Engineer: A lone phenylalanine sits among the charged and aliphatic side chains of a helical site on toxin ParE1/3/4, from Alphaproteobacteria. We start with a nanobody, numbered sequentially rather than by an antibody scheme.

Target: MKLRYSRGALADLEEIFSYIARDNPRAAARLVERIERVSSLIADQPYIGMVTRNARVRRFPIGNYLIVYEIDVDEVIIQYVRHGARRRPWEGER

Starting nanobody: QVQLQESGGGLVQPGGSLRLSCAASGSTSGISFMGWYRQAPGKQRELVAAILRSGIIYYADSVKGRFTISRDNAKNTVYLQMNSLKPEDTAVYYCTAYNSAIDIQYWGQGTQVTVSS

The two are predicted to dock like this:
């Protein structure tokens, strides 16, 4: 499927990078690139993420972060990247 | 193998502006970010600004609102527009490029920026 990032997801990635890059720019770059690589894998296999109350929205954990994405007709849309990977997968999108 | 060529440094009065350029050549396809570090005498080198391949931009707090990083993808060139320059901005500015896949960071030779009356 096609892959697209929402404006919210881009803003989240900028915040994640900036927070880490103050002390470790290399680690910040590696994390953002890992999130981008996993997002591409999600576009290839959209149903591997955890289900939510919204049938079109799924979540995929990466370390301390969650990729929240939407499956549309021909595309996967990365909607948010949230800190909080310690939340249980079944809590949903509130 | 990546080569970095800086230009645009010099002497300027406080409140003035300079624009730095950094052209990357060689095996540039794996570059994760390009950016600028600076080092003043007796101080540690610090990251000033960076732009990732994805377009994500970072600024150090000390330069936010005064400096702007940008990129010309067709030329593999990164620019640093430095406005409202202060004596505290005096340093050697180094262009850098990082390839995260092989964990190699490349450096330019540096260009002197001097802000003085």
């Amino acid at each position: 499927m096609k892959l697209r990032y929402s404006r919210g997801a881009l803003a989240d990635l900028e915040e994640i990078f900036s927070y880490i890059a103050r002390d470790n720019p290399r680690a910040a770059a590696r994390l953002v690139e890992r999130i981008e690589r996993v997002s591409s894998l999600i576009a290839d296999q959209p149903y591997i993420g955890m289900v939510t109350r919204n049938a079109r929205v799924r979540r995929f954990p990466i370390g301390n972060y969650l990729i929240v994405y939407e499956i549309d007709v021909d595309e996967v849309i990365i909607q948010y990247v949230r800190h909080g990977a310690r939340r249980r997968p079944w809590e949903g999108e509130r | 193998q990546v080569q970095l060529q800086e230009s645009g440094g010099g002497l300027v009065q406080p409140g003035g502006s300079l624009r730095l350029s950094c052209a990357a050549s060689g095996s540039t396809s794996g570059i994760s970010f390009m950016g600028w570090y600076r080092q003043a005498p007796g101080k540690q080198r610090e990251l000033v600004a960076a732009i990732l391949r994805s377009g994500i931009i970072y600024y150090a707090d000390s330069v936010k609102g005064r400096f702007t990083i940008s990129r010309d993808n067709a030329k593999n060139t990164v620019y640093l527009q430095m406005n409202s320059l202060k004596p505290e901005d005096t340093a050697v500015y180094y262009c850098t490029a990082y390839n995260s896949a092989i964990d190699i960071q490349y450096w330019g030779q540096g260009t002197q920026v001097t802000v003085s009356s």

How do they meet?

Analyst: The nanobody's CDR2 covers that residue, target Phe17, while CDR3 reaches target Arg26, Arg30 and Glu33. All structures and binding effects here are computed, reflecting how a structure prediction model rates the interface, and none is measured.

Engineer: What about p.Ser54Pro in CDR2? The serine hydrogen-bonds to target Glu36.

Analyst: It is predicted to strengthen binding, and this mutant becomes the incumbent, the design to beat. Proline packs against target Tyr5 and Leu13. Nonpolar contact and a stiffer loop may outweigh the lost hydrogen bond.

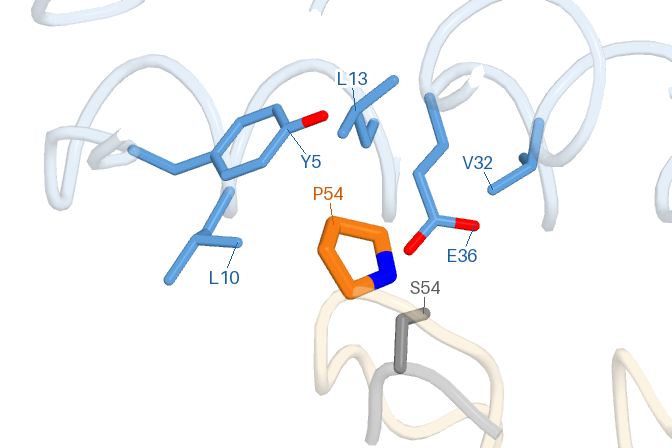
The p.Ser54Pro site near target Tyr5, Leu13 and Glu36, with the old side chain gray, the new one orange and target residues blue. Here and below, any dashes link polar atoms that lie close in one sampled model; the text counts only contacts that most of the models share.

Engineer: And p.Phe33Asp + p.Ile56Leu? CDR1's Phe33 touches target Phe17 and Ala29; CDR2's Ile56 touches target Leu10, Leu13, Glu14 and Val32.

Analyst: The pair is inferior by the score and is dropped. Aspartate keeps only Ala29, leucine meets Leu13, Glu14 and Phe17, and the binder's Pro54 loses its packing. A charge beside nonpolar surface may be costly, but either mutation could be responsible.

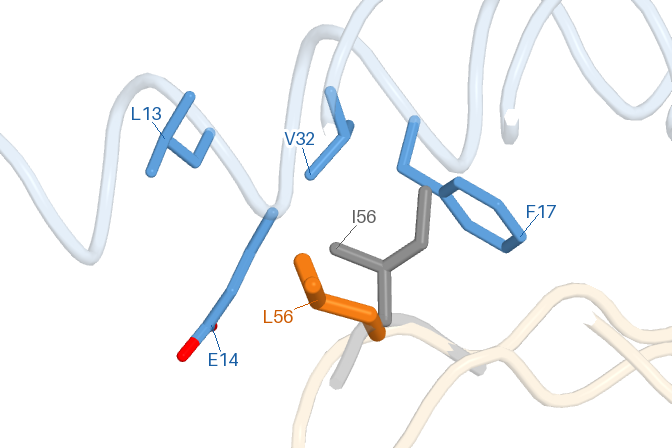
The p.Ile56Leu site by target Leu13, Glu14, Phe17 and Val32, with the old binder laid onto the new pose.

Engineer: In CDR2, Ile57 hydrogen-bonds through its backbone to target Glu14. What does p.Ile57Ala do?

Analyst: This mutant is more likely to bind, by the model, and takes over as incumbent. The backbone now bonds to both Glu14 and Ser18 of the target. Binder Ala50 gains target Phe17, while binder Phe33 shifts to target Pro25 and Arg26. A smaller side chain probably lets the strand settle closer.

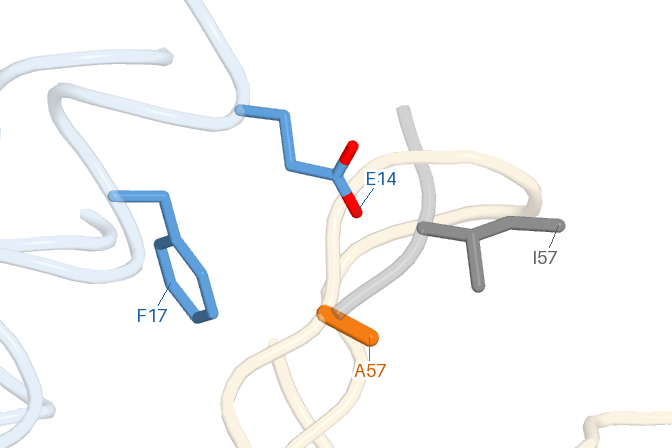
The p.Ile57Ala site beside target Glu14 and Phe17.

Engineer: Take p.Arg53Asn + p.Ala57Ile. CDR2's Arg53 forms a salt bridge with target Glu36, and Ala57 has those backbone bonds.

Analyst: Together they are predicted to weaken binding, so neither stays. Asparagine only grazes target Val32 and Glu36, and position 57 loses its bond to Ser18. Both losses plausibly contribute.

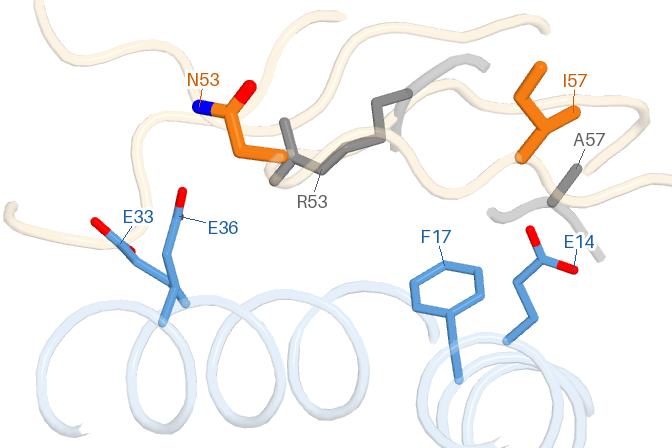
The p.Arg53Asn + p.Ala57Ile sites with target Glu14, Phe17, Glu33 and Glu36.

Engineer: Ile56 now rests on target Leu13 and Phe17. How does p.Ile56Met fare?

Analyst: It is predicted to be tolerated, without improvement, so isoleucine remains. Methionine adds target Glu14 and Val32 to those partners, perhaps offsetting the extra contact with the cost of ordering a flexible chain.

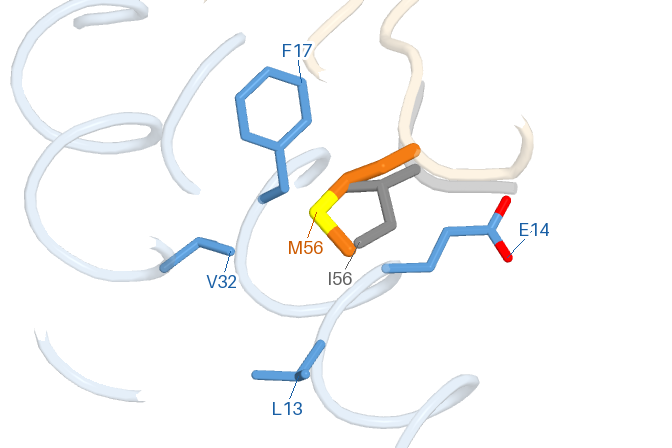
The p.Ile56Met site among target Leu13, Glu14, Phe17 and Val32.

Engineer: What of p.Arg53Gly, at the salt bridge to target Glu36?

Analyst: Expect a far weaker binder; arginine stays. Glycine hardly reaches Glu36, and binder Ile56 and Ala57 lose target Phe17 and Ser18, respectively. The charge pair seems to help seat the whole loop.

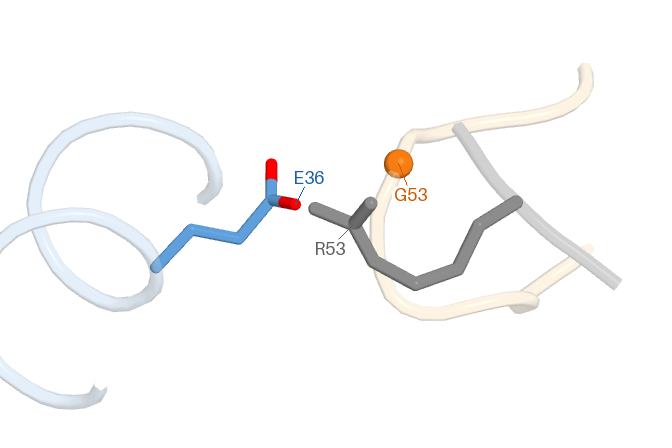
The p.Arg53Gly site near target Glu36, with the old binder laid onto the new pose.

Engineer: CDR2's Tyr58 lies across target Phe17, Ser18, Ala21 and Arg22. What happens with p.Tyr58Trp?

Analyst: The mutant is less likely to bind, by the model, and is set aside. Tryptophan touches the same residues, so the contacts don't explain it. The larger ring may fit less comfortably.

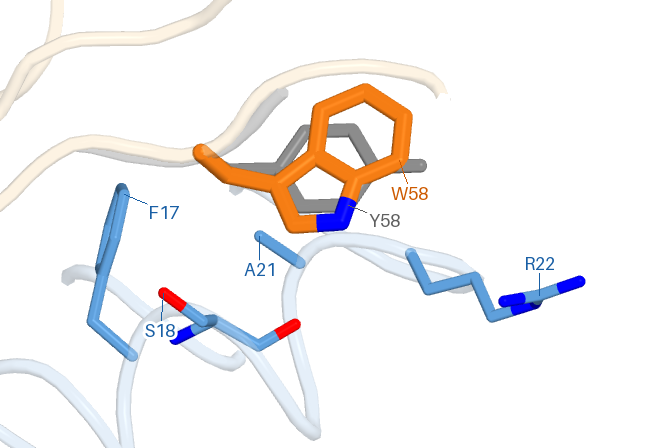
The p.Tyr58Trp site against target Phe17, Ser18, Ala21 and Arg22.

Engineer: And p.Tyr58Phe, on that same patch?

Analyst: By the score it is level with the incumbent, which keeps tyrosine. Phenylalanine preserves the packing, suggesting that the hydroxyl contributes little.

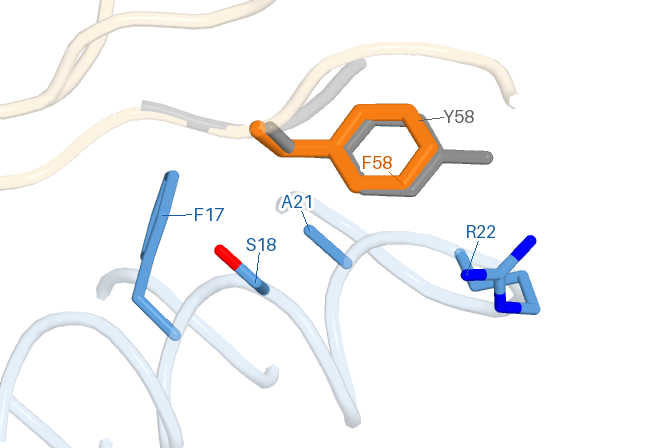
The p.Tyr58Phe site with target Phe17, Ser18, Ala21 and Arg22.

Engineer: In CDR3, Gln105 hydrogen-bonds to target Arg26. What about p.Gln105Glu?

Analyst: Predicted binding is essentially unchanged, and glutamine is retained. Glutamate makes a salt bridge with Arg26, but a charge pair may gain little once the cost of shedding water is paid.

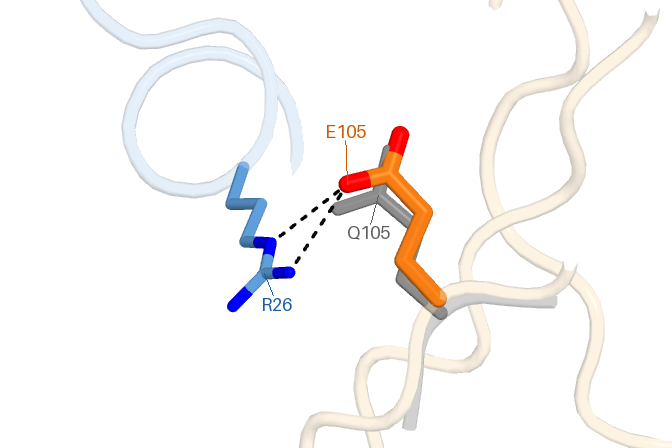
The p.Gln105Glu site beside target Arg26.

Engineer: Consider p.Leu52Gly in CDR2. The leucine nestles against target Phe17, Ala29 and Val32.

Analyst: That is predicted to be severely damaging, and is discarded. Glycine makes no consistent contact and the pose shifts, with binder Phe33 moving onto leucine's former partners and framework Leu47 leaving target Pro25. Leucine appears to be a hydrophobic anchor.

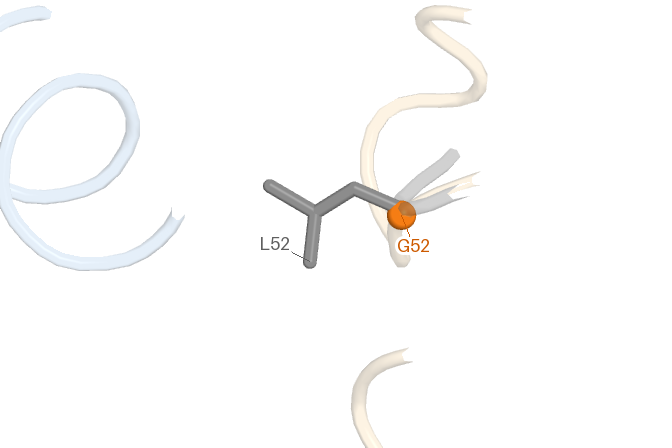
The p.Leu52Gly site, with the old binder laid onto the new pose and no target residue near enough to draw.

Engineer: How about p.Tyr58Gln + p.Asp103Glu? Tyr58 covers the target's Phe17 patch, and CDR3's Asp103 forms a salt bridge with target Arg30.

Analyst: The mutant is far inferior by the score, so the incumbent stands. Glutamine hydrogen-bonds to the backbone of target Ser18 but loses Arg22, glutamate scarcely meets Arg30, and binder Leu47 leaves target Pro25. Losing the ring may matter, though the two effects can't be separated.

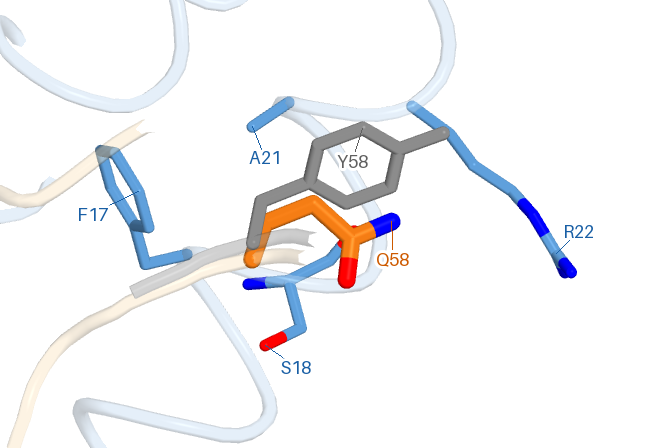
The p.Tyr58Gln site near target Phe17, Ser18, Ala21 and Arg22.

Engineer: What does p.Tyr58Lys do, where the ring spans target Phe17 to Arg22?

Analyst: The model predicts it to weaken binding, and tyrosine stays. Lysine reaches the same partners, but binder Leu47 again loses target Pro25. A flexible, positive chain beside Arg22 is probably a poor substitute for a flat ring.

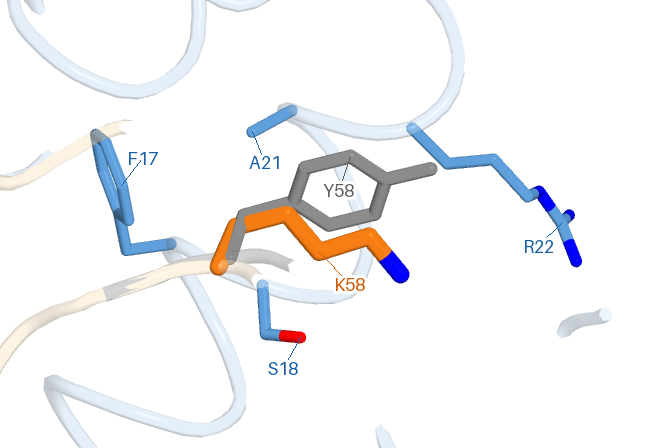
The p.Tyr58Lys site facing target Phe17, Ser18, Ala21 and Arg22.

Engineer: Take p.Gly55Arg + p.Asp103Trp. CDR2's Gly55 just brushes target Glu14, and Asp103 pairs with target Arg30.

Analyst: The combination is predicted to be advantageous and becomes the incumbent. Tryptophan packs against Arg30, as aromatic rings often do with arginine. Arg55 lands near target Arg7, a like charge, so its contacts offer no explanation. This mutant alone can't assign the credit.

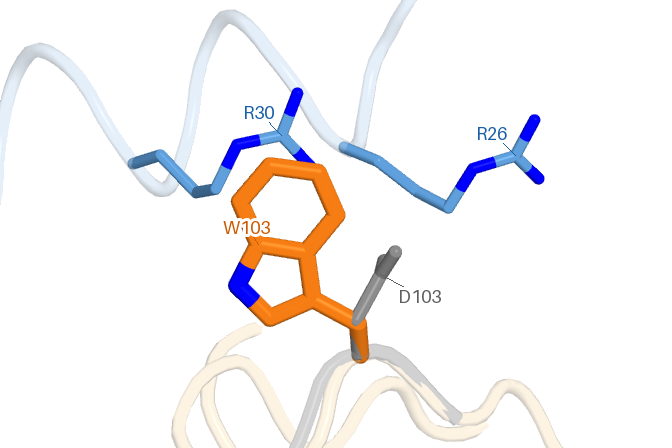
The p.Asp103Trp site with target Arg26 and Arg30.

Engineer: And p.Arg53Phe, where arginine pairs with target Glu36?

Analyst: It is much less likely to bind, by the model, and isn't kept. No reliable pose emerges. A nonpolar ring presumably cannot replace a positive charge facing acidic surface.

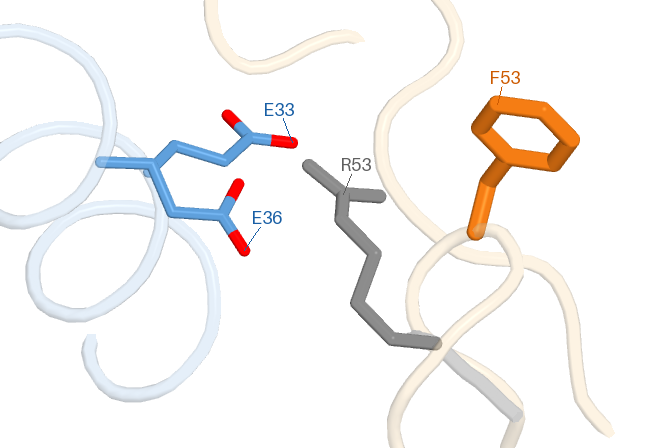
The p.Arg53Phe site near target Glu33 and Glu36.

Engineer: Trp103 leans on target Arg30. What comes of p.Trp103Asp?

Analyst: It is expected to be about as strong a binder, so tryptophan remains. Aspartate restores the salt bridge, and either interaction apparently serves. That points to Arg55 as the source of the earlier gain, for reasons still unclear.

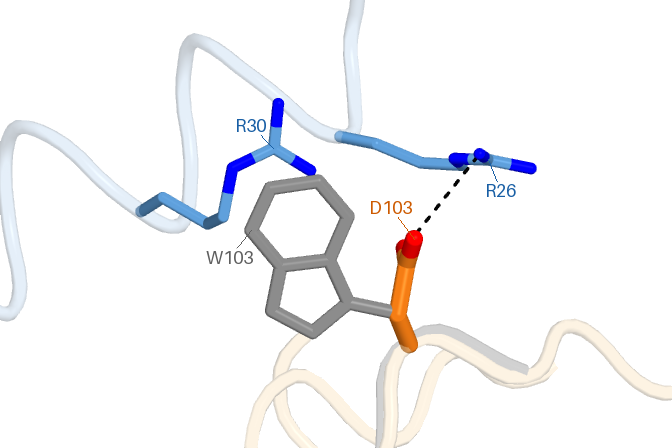
The p.Trp103Asp site beside target Arg26 and Arg30.

Engineer: What about p.Leu52Lys, against target Phe17, Ala29 and Val32?

Analyst: Binding is predicted to weaken sharply, and leucine stays. The model finds no dependable pose, plausibly because a charge would be buried in a hydrophobic patch.

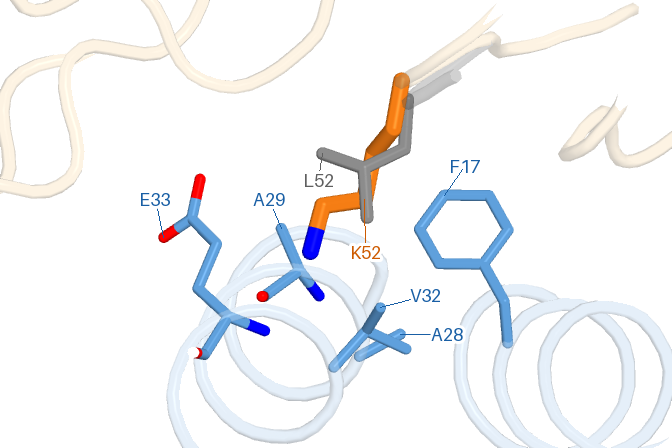
The p.Leu52Lys mutant laid onto the earlier design's pose, near target Phe17, Ala29 and Val32.

Engineer: CDR3's Tyr98 packs against target Arg26 and hydrogen-bonds to target Arg30. How does p.Tyr98Asn do?

Analyst: It comes out inferior by the score and is dropped. Asparagine makes only slight contact with Arg26, and binder Ser32 loses its hydrogen bond to target Glu33. Asparagine is probably too short to span both arginines.

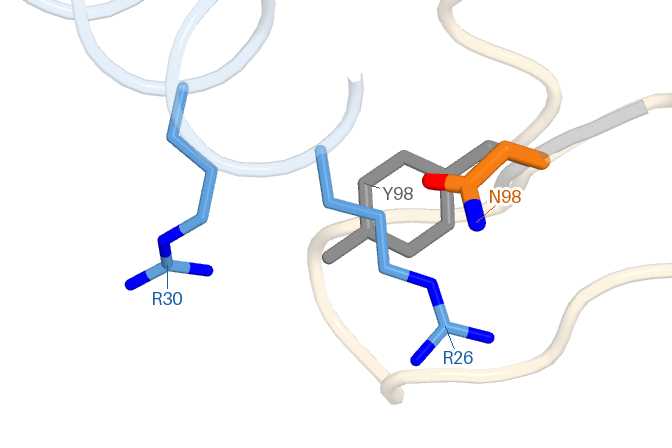
The p.Tyr98Asn site with target Arg26 and Arg30.

Engineer: And p.Arg55Gly + p.Ser100Lys? Arg55 sits near target Arg7, and CDR3's Ser100 hydrogen-bonds to target Glu33.

Analyst: This is expected to be a much weaker binder, leaving the incumbent in place. There is no trustworthy pose to inspect. Removing Arg55 may undo its benefit, and lysine may crowd Glu33 or repel target Arg30, but neither mutation is isolated.

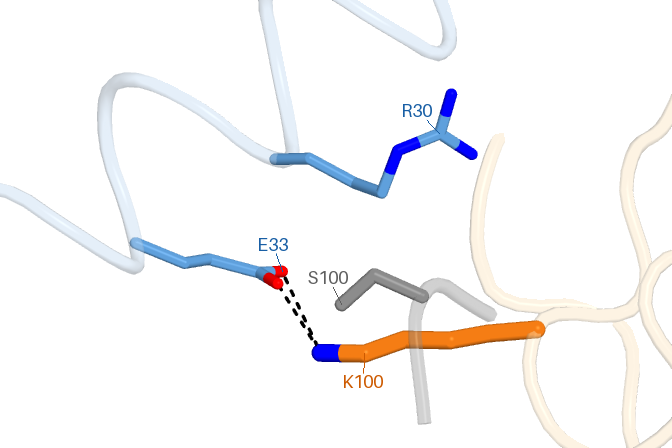
The p.Ser100Lys site near target Arg30 and Glu33.

Engineer: Which design is best overall?

Analyst: The one carrying p.Ser54Pro + p.Gly55Arg + p.Ile57Ala + p.Asp103Trp. It is far superior to the start by the score, with a confidently predicted interface.

Its sequence: QVQLQESGGGLVQPGGSLRLSCAASGSTSGISFMGWYRQAPGKQRELVAAILRPRIAYYADSVKGRFTISRDNAKNTVYLQMNSLKPEDTAVYYCTAYNSAIWIQYWGQGTQVTVSS

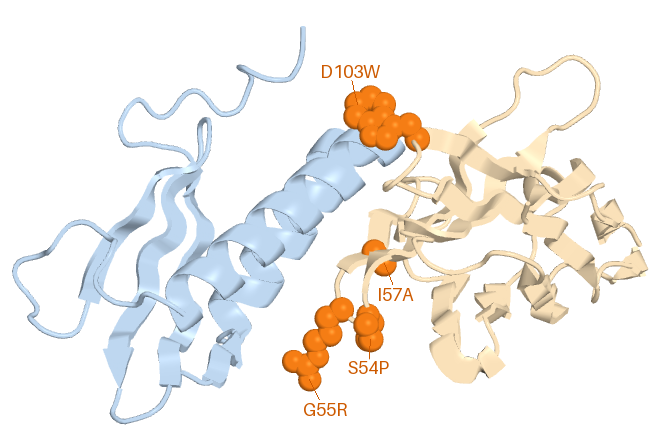
The whole final complex, with the target pale blue, the binder pale orange and side chains that differ from the start as orange spheres.

Engineer: So what does this target want from a binder?

Analyst: The predictions favor nonpolar cover around target Phe17, mostly from CDR2: leucine at binder position 52, isoleucine or methionine at 56, and tyrosine or phenylalanine at 58. They favor Arg53 to pair with target Glu36, proline at 54, a small residue at 57 so the backbone can reach target Glu14 and Ser18, and, by inference, arginine at 55.

In CDR3, they favor Tyr98 across target Arg26 and Arg30, while 103 accepts aspartate or tryptophan and 105 accepts glutamine or glutamate. Binder Ser32 and Ser100 supply modelled hydrogen bonds to target Glu33.

The predictions argue most strongly against emptying or charging position 52 and replacing Arg53 with glycine or phenylalanine. They also disfavor tryptophan or lysine at 58 and shortening Tyr98 to asparagine.